# Designing a minibinder against an Archease domain-containing protein

The target was an Archease domain-containing protein from unclassified Candidatus Omnitrophota.

Target sequence: MKPYELIDHTADIGIKVYGKDLAELFKNAAFAMFDIIADLSSLKNSVTVDIKKDAPNSEELLVAWLDELLYNFYTKGLIFSQFEIVDLNDSHITAKAFGRHIGENRSRLKTEIKAVTYHELKIENKNNIWQTQLIFDV

Starting binder: QDDEEEFLEFLLRRAVELLIQRFRRHKSPRDAEELKKAIMPRLPEWYRDWFDNEGPDDDFAAMAERLIDEALQ

This is the structural model for those sequences.
Amino acid sequence: MKPYELIDHTADIGIKVYGKDLAELFKNAAFAMFDIIADLSSLKNSVTVDIKKDAPNSEELLVAWLDELLYNFYTKGLIFSQFEIVDLNDSHITAKAFGRHIGENRSRLKTEIKAVTYHELKIENKNNIWQTQLIFDV
Amino acid sequence: QDDEEEFLEFLLRRAVELLIQRFRRHKSPRDAEELKKAIMPRLPEWYRDWFDNEGPDDDFAAMAERLIDEALQ
Repeated sequence: MKPYELIDHTADIGIKVYGKDLAELFKNAAFAMFDIIADLSSLKNSVTVDIKKDAPNSEELLVAWLDELLYNFYTKGLIFSQFEIVDLNDSHITAKAFGRHIGENRSRLKTEIKAVTYHELKIENKNNIWQTQLIFDV
Repeated sequence: QDDEEEFLEFLLRRAVELLIQRFRRHKSPRDAEELKKAIMPRLPEWYRDWFDNEGPDDDFAAMAERLIDEALQ
């Protein structure tokens, strides 16, 4: 089963993300965002970025996590494909993101994601499966 | 060629917008010249390399400053 799936949305890109726990949900959400942005197949990582974010709840924390990754994409030219969650709760994340510079990989870029939105964002645990919807502004 | 120039400009414009947003959330420079001085060194070196080899005729600094001015309007 894929860690995410596209959902029907007319103007933006929507996905449904799944995980066995909150950490996997956060990792799968980040992977999904970059899988939309770029072709990640056979990409060899050479850069590690440490990320720490705080937020009042899990939904805002997820957006802060993804926003920081997207910031690194635009302002540092980094594509991330692998993630390690060091510490995670409802209000804090410490993680490592593994990626590389776009550089010679310009032909891998697929879709422009302008922003991560709060639209219809709700993290739920249903039958021991963590899940949420995410809508990206493109 | 034109598609690549438009794509490069989109990436650079978004980078500029995000940097401006970060400066505005914190105690930021008060005018456009102070903001340009703060932002220009933070733009990724690979944009400059890409621009110089495959980008439009304008030099990198001129385009980046134009995009900063546009984002401030």

All structures and effects on binding described here were computed predictions, not measurements.

## Round 1: P44S

P44S likely made the binder much tighter than the starting design. Pro44, in the binder's second helix, had rested against target Thr75 and Lys76, whereas serine held no lasting contact. The pose shifted: binder Trp46 gained a hydrogen bond to the backbone of target Tyr74 and packing against Thr75, while the first helix gave up some contacts. The benefit therefore seemed indirect, perhaps because removing the rigid proline let the helix settle differently. This variant became the reference, the best design so far and the parent of the next mutations.

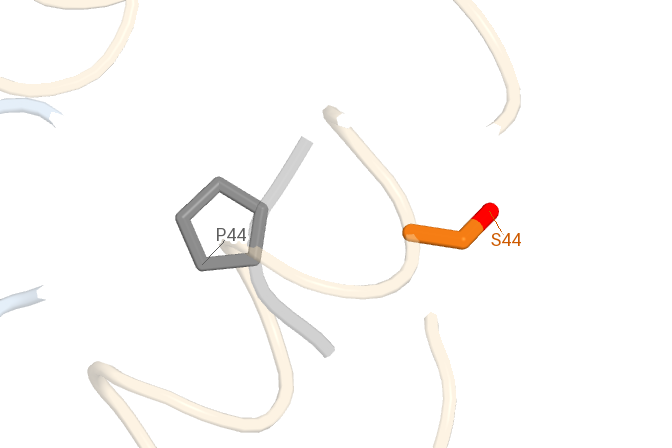
P44S, with the old binder laid onto the new pose and no target residue near enough to draw; in close-ups the old side chain is gray, the new one orange and target residues blue. The close-ups each come from a single predicted structure, whose polar contacts are dashed; the text goes by what most predictions agree on, which may be fewer bonds.

## Round 2: F10R, L35I, L43M, D49N

Together, F10R, L35I, L43M and D49N were predicted to favor binding. In the first helix, Arg10 replaced phenylalanine's packing against target Glu112 with a salt bridge, a natural match for an acidic residue. Asn49 kept aspartate's packing against target Lys76 and His101 and added hydrogen bonds to His101 and the backbones of Lys76 and Gly103. Unlike a carboxylate, its amide could donate as well as accept such bonds. Binder positions 35 and 43 had no stable target contact before or after. No single mutation could be credited, and all four entered the reference.

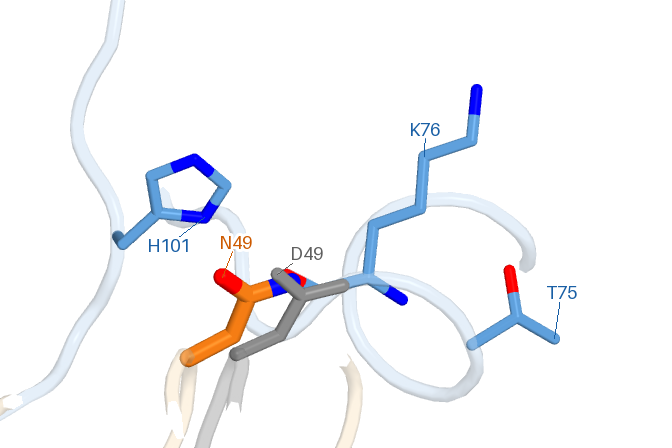
D49N beside target Thr75, Lys76 and His101.

## Round 3: E4Q, L18K

With E4Q and L18K, the modelled interface was much worse than that of the reference. Neutral Gln4 could not keep glutamate's salt bridge to target Arg106. Lys18 found a new one with target Asp67 and still lay against Tyr71 and Tyr74, but lost leucine's contact with Thr75. The pose moved, and binder Trp46 lost both contacts gained in round 1. The new charge pair apparently did not repay these losses, so the reference stood.

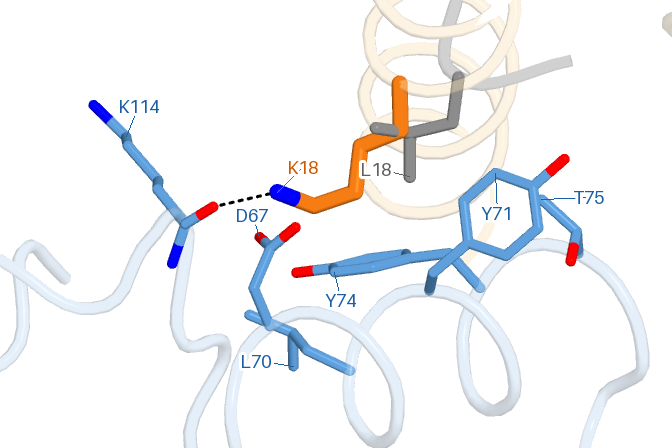
L18K among target Asp67, Leu70, Tyr71, Tyr74, Thr75 and Lys114.

## Round 4: A15V, F51L, D52L

After A15V, F51L and D52L, predicted affinity fell far below the reference, and no reliable pose emerged. Binder Ala15 had sat against target Thr75. In the loop after the second helix, Phe51 had packed against target Arg106, and Asp52 against Gly103 and Glu104. Removing an acid from beside Glu104 might have relieved repulsion, but without a pose no new contacts could be assessed. The set was discarded.

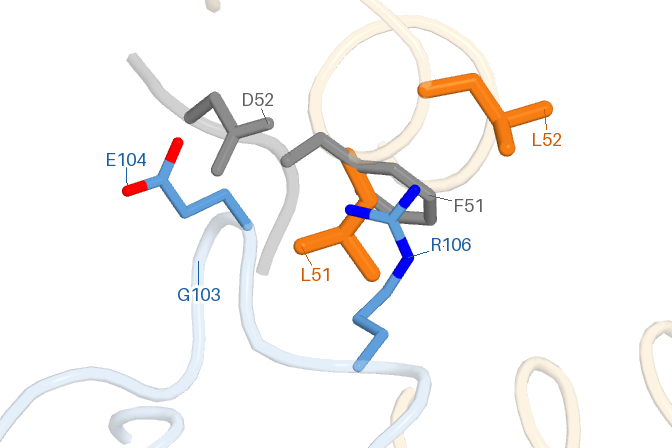
D52L and F51L, laid onto the earlier pose, near target Gly103, Glu104 and Arg106.

## Round 5: A15S, R22V, W46Y, W50I

A15S, R22V, W46Y and W50I likely made the binder far looser than the reference. Valine could not reproduce the salt bridge from binder Arg22 to target Glu68. Both tryptophans also shrank: Trp46 had engaged target Tyr74 and Thr75, and Trp50 had covered Phe73, Gly77 and Ile102. With several interactions disturbed at once and no trustworthy placement of the binder, the cause stayed unresolved. Nothing was kept.

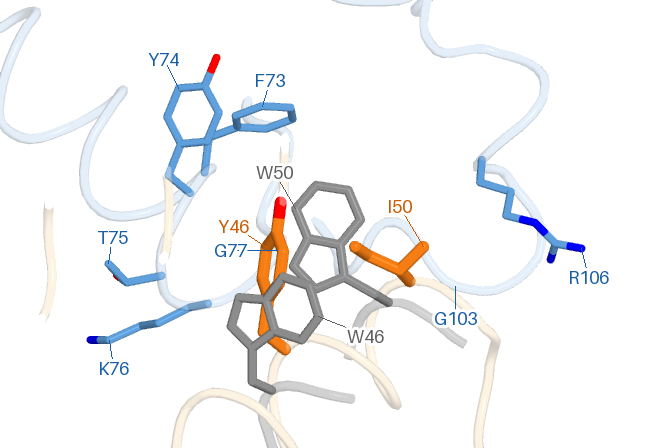
W50I and W46Y near target Phe73, Tyr74, Thr75, Lys76, Gly77, Gly103 and Arg106.

## Round 6: R14K, A15D, L19F, N49L

R14K, A15D, L19F and N49L were computed to be unfavorable for binding. Lys14 preserved arginine's packing on target Tyr74 and its hydrogen bond to the Lys114 backbone. Asp15 still touched target Thr75, but Phe19 lost leucine's contact there. Leu49 lay against target Lys76 and His101 without any of asparagine's hydrogen bonds, a plausible cost of placing a hydrocarbon at a polar site. The reference was retained.

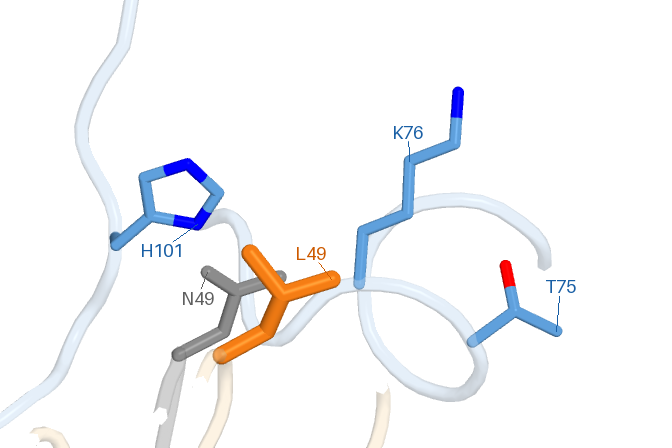
N49L beside target Thr75, Lys76 and His101.

## Round 7: F7W, W50M, F51M

The interface predicted for F7W, W50M and F51M was poorer than the reference's. Trp7 met target Leu109 just as phenylalanine had. In a shifted pose, Met50 left tryptophan's patch for target Thr75 and Lys76, and Met51 moved from Arg106 to Ile102 and Gly103. Binder Trp46 lost its hold on target Tyr74 and Thr75, and Asn49 its bond to the Lys76 backbone. This rearrangement may have mattered more than any one side chain. The variant was dropped.

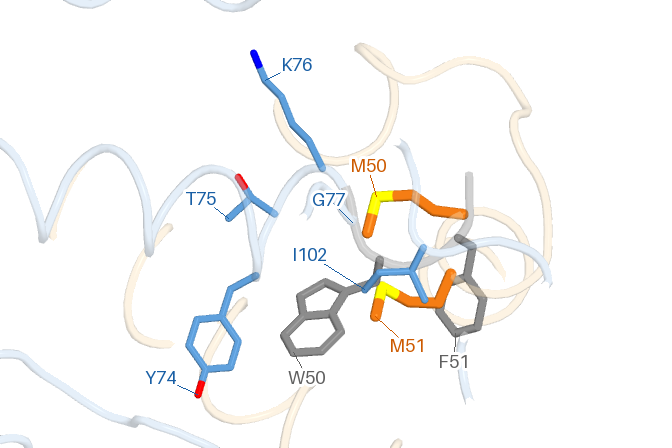
W50M and F51M, with the old binder laid onto the new pose, near target Tyr74, Thr75, Lys76, Gly77 and Ile102.

## Round 8: L18M, R22Y, N49Q

With L18M, R22Y and N49Q, expected affinity diminished. Met18 kept the two target tyrosines and reached Asp67 and Leu70, but left Thr75. Tyr22 exchanged arginine's salt bridge with target Glu68 for a neutral hydrogen bond. Gln49 retained only packing on target Lys76, suggesting that one extra methylene could put the amide out of register with its partners. The reference did not change.

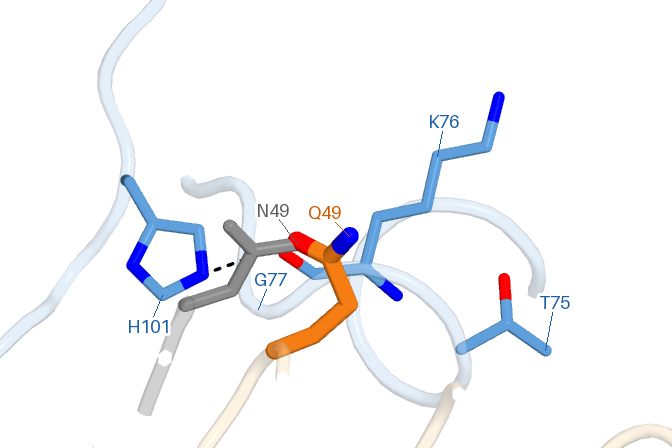
N49Q near target Thr75, Lys76, Gly77 and His101.

## Round 9: E4T, F7M, N49Q, W50L

E4T, F7M, N49Q and W50L likely loosened binding. Short, uncharged Thr4 lost the salt bridge to target Arg106, while Met7 maintained the nonpolar contact with Leu109. Gln49 kept its packing and main-chain bond to target Gly103, but again missed asparagine's bonds to Lys76 and His101. Leu50 held target Ile102 without covering Phe73 or Gly77. Several losses may have added up, and the set was rejected.

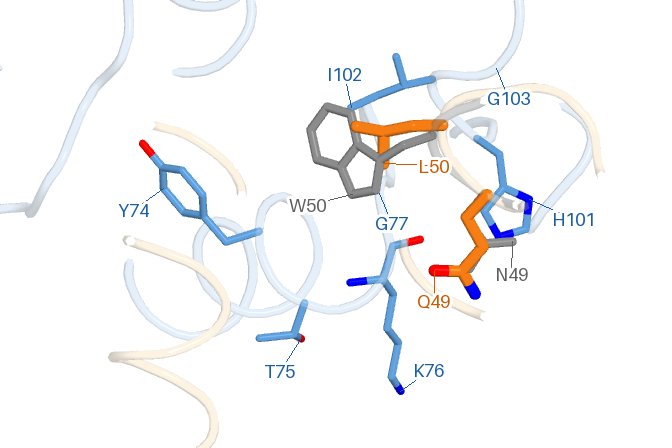
W50L and N49Q near target Tyr74, Thr75, Lys76, Gly77, His101, Ile102 and Gly103.

## Round 10: E4L, R10F, L19I, N49E

E4L, R10F, L19I and N49E were predicted to be strongly unfavorable. Leu4 and Phe10 removed the salt bridges to target Arg106 and Glu112, although Phe10 packed against Tyr74, Glu112 and Lys114. Ile19 stayed on target Thr75, while Glu49 lost steady contact altogether. The binder shifted, and its Trp46 again came away from target Tyr74 and Thr75. Added nonpolar packing seemingly could not replace the polar links, and the reference remained.

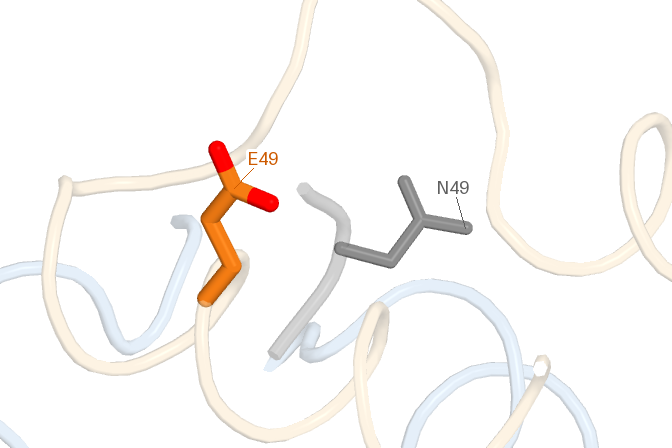
N49E, with the old binder laid onto the new pose and no target residue close enough to show.

## Round 11: L11Y, L67V

L11Y and L67V gave a predicted interface better than that of the reference. Leu11, in the binder's first helix, had touched only target Tyr74, whereas tyrosine reached Phe73, Tyr74 and Glu112. A broad ring with a polar tip plausibly suited this aromatic patch bordered by an acid. Binder Asn49 also gained a main-chain hydrogen bond with target Ile102. Position 67, in the binder's third helix, made no lasting target contact, though an indirect contribution could not be excluded. Both mutations were carried forward.

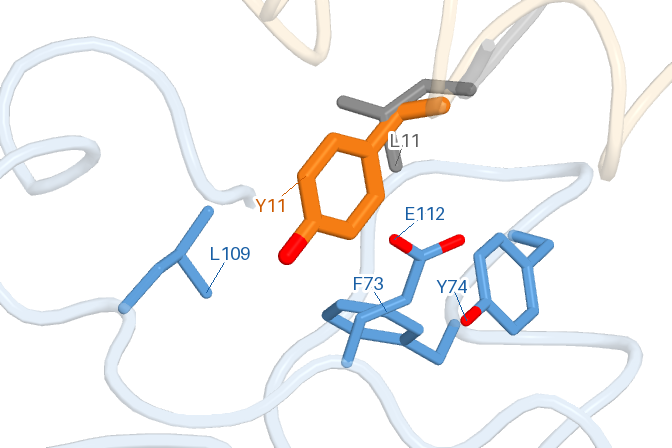
L11Y against target Phe73, Tyr74, Leu109 and Glu112.

## Round 12: R14K, P29V, F51M

After R14K, P29V and F51M, modelled affinity dropped sharply, and the binder could not be placed with confidence. Its Arg14 had engaged target Tyr74 and Lys114, and its Phe51 had touched Arg106. Pro29 lay in a binder loop without steady target contact, so any effect there was presumably on the fold. The contacts did not identify a cause, and the variant was set aside.

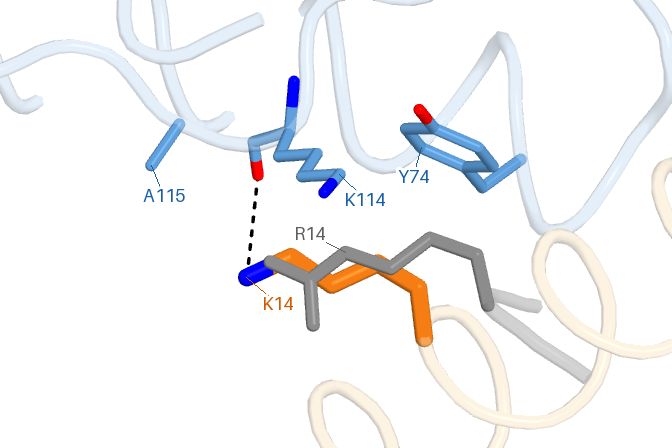
R14K near target Tyr74, Lys114 and Ala115.

## Round 13: F7N, L19K, F51L, D52E

F7N, L19K, F51L and D52E likely made the binder looser than the reference. Small, polar Asn7 lost phenylalanine's packing against target Arg106 and Leu109. Lys19 and Leu51 preserved the contacts with target Thr75 and Arg106, respectively. Glu52 gained a hydrogen bond to the backbone of target Glu104 but still placed two negative charges close together. The vacated surface at position 7 was one plausible cost. None of these mutations was kept.

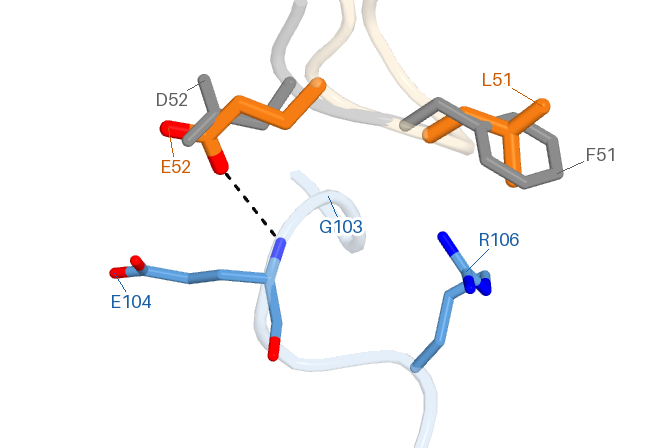
D52E and F51L beside target Gly103, Glu104 and Arg106.

## Round 14: R14K, W50M, F51M

R14K, W50M and F51M were computed to be favorable for binding. Lys14 kept arginine's contacts and added packing against target Lys114. Met50 retained only Ile102 from tryptophan's target partners, and Met51 merely grazed Gly103 and Arg106, so the contacts did not readily explain the gain. All three mutations had appeared in unsuccessful sets. The two methionines had accompanied a displaced pose in round 7, but here the pose held, showing how much context could matter. This variant became the reference.

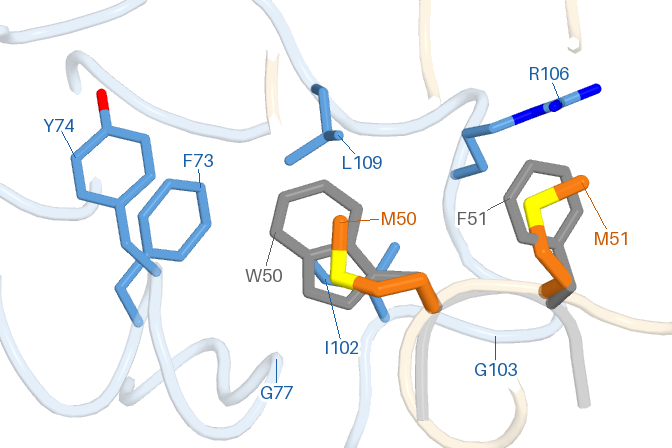
W50M and F51M near target Phe73, Tyr74, Gly77, Ile102, Gly103, Arg106 and Leu109.

## Round 15: L18I

L18I alone produced a much poorer predicted interface than the reference. Isoleucine touched target Tyr71 and Tyr74, as leucine had, yet the pose shifted. Binder Trp46 lost its contacts with target Tyr74 and Thr75, and Asn49 its bond to the Lys76 backbone. Because the two isomers differ only in branching, side-chain shape at this position probably helped set the seating of the whole binder. Leu18 was retained.

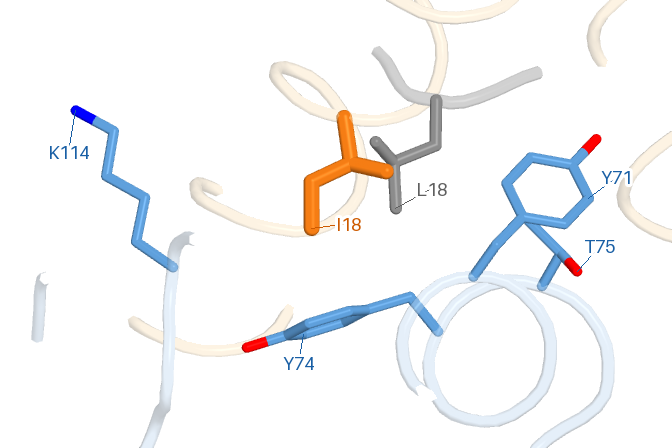
L18I against target Tyr71, Tyr74, Thr75 and Lys114.

## Round 16: F7V, K14A, A15S, L19G

With F7V, K14A, A15S and L19G, expected affinity was greatly diminished, and no dependable pose was found. Three mutations cut back first-helix side chains: Phe7 had met target Arg106 and Leu109, Lys14 had met Tyr74 and Lys114, and Leu19 had met Thr75. Glycine and serine also favor helices less than the residues they replaced. Either lost surface or a weakened helix could have contributed. The reference stood.

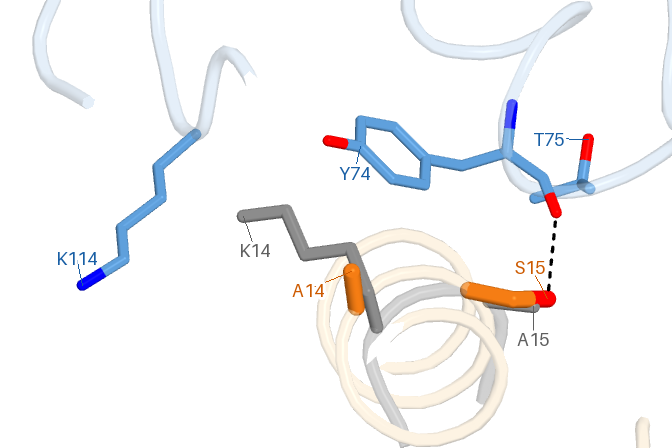
K14A and A15S near target Tyr74, Thr75 and Lys114.

## Round 17: A15V, L19Y, M50K

A15V, L19Y and M50K likely made the binder far looser. Binder Ala15 and Leu19, both near target Thr75, became bulkier, and a charge replaced the methionine that had packed on nonpolar target Ile102. These were chemically plausible liabilities, but the prediction gave no credible pose in which to examine them. The set was discarded.

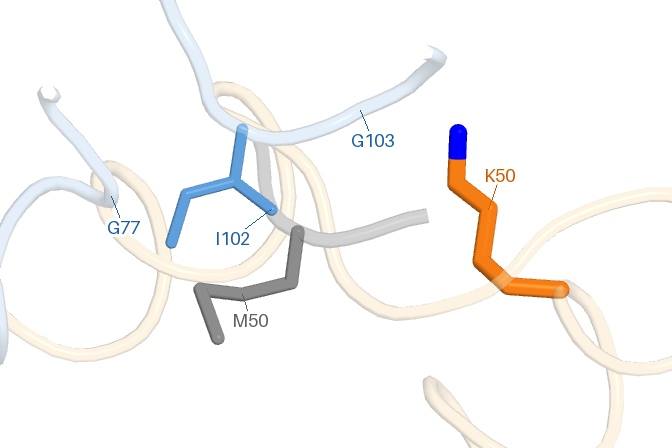
M50K, laid onto the earlier pose, near target Gly77, Ile102 and Gly103.

## Round 18: E4W, A15V

E4W and A15V were predicted to be very unfavorable, again leaving the pose undetermined. Tryptophan removed the charge that had paired binder Glu4 with target Arg106. Ala15 had only brushed target Tyr74 and Thr75, yet all three sets with valine there lacked a reliable pose. So did both sets with serine, while the one with aspartate kept its pose, so size alone was no explanation. The reference was unchanged.

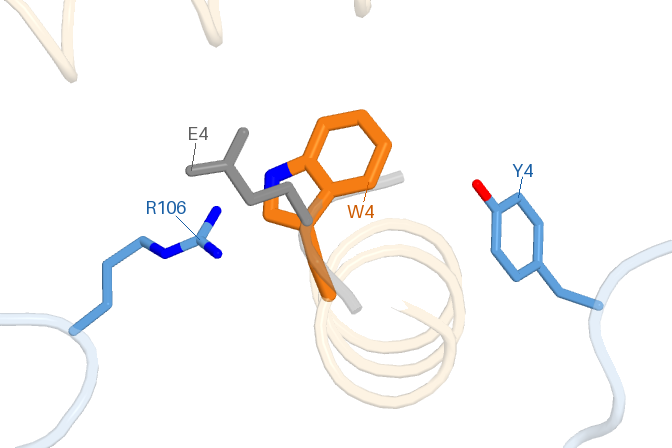
E4W near target Tyr4 and Arg106.

## Round 19: L19S, R22Y

For L19S and R22Y, the modelled interface was worse than that of the reference. Ser19 only skimmed target Tyr71 and Thr75, where leucine had packed against Thr75. Tyr22 still met target Tyr71 but lost the salt bridge to Glu68. Removing arginine's positive charge from beside target Lys53 apparently did not compensate, and neither mutation was kept.

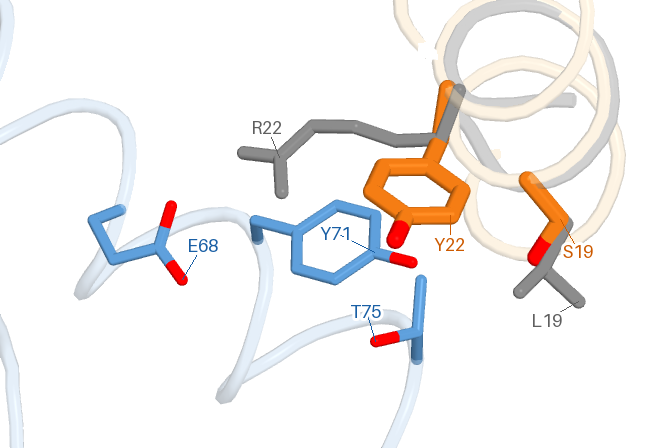
R22Y and L19S beside target Glu68, Tyr71 and Thr75.

## The final design

The best design came from round 14. It carried F10R, L11Y, R14K, L35I, L43M, P44S, D49N, W50M, F51M and L67V, had a confidently modelled interface, and was predicted to bind far better than the starting design.

Final binder: QDDEEEFLERYLRKAVELLIQRFRRHKSPRDAEEIKKAIMPRMSEWYRNMMDNEGPDDDFAAMAERVIDEALQ

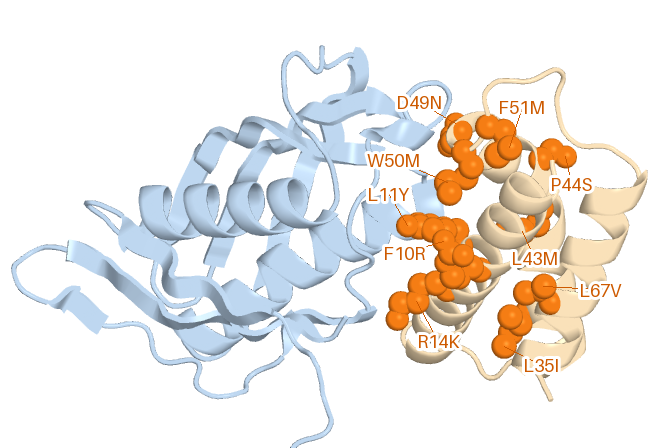
The final complex, with the target in pale blue, the binder in pale orange and side chains that differ from the start as orange spheres.

## What the predictions favored against this target

The predictions favored nonpolar and aromatic packing on the target helix bearing Tyr71, Phe73, Tyr74 and Thr75. The binder's first helix supplied Tyr11, Leu18 and Leu19, with alanine retained at 15 and the long chain of Lys14 reaching the backbone of target Lys114. Nearby, binder Phe7 covered target Leu109. Complementary charges flanked this core, with binder Glu4, Arg10 and Arg22 pairing with target Arg106, Glu112 and Glu68, respectively.

In the second helix, the favored arrangement had serine rather than proline at 44, Trp46 bonded to the backbone of target Tyr74, and the short amide of Asn49 at target Lys76 and His101. Methionine served at binder position 50, against target Ile102, and at 51, though only in the right combination.

The predictions disfavored isoleucine at 18 and every pose shift that pulled Trp46 away. Sets that removed the flanking charges or replaced Ala15, Leu19 or Asn49 also fared worse. Only P44S and L18I were tested alone, so the other preferences remained inferences from combined mutations.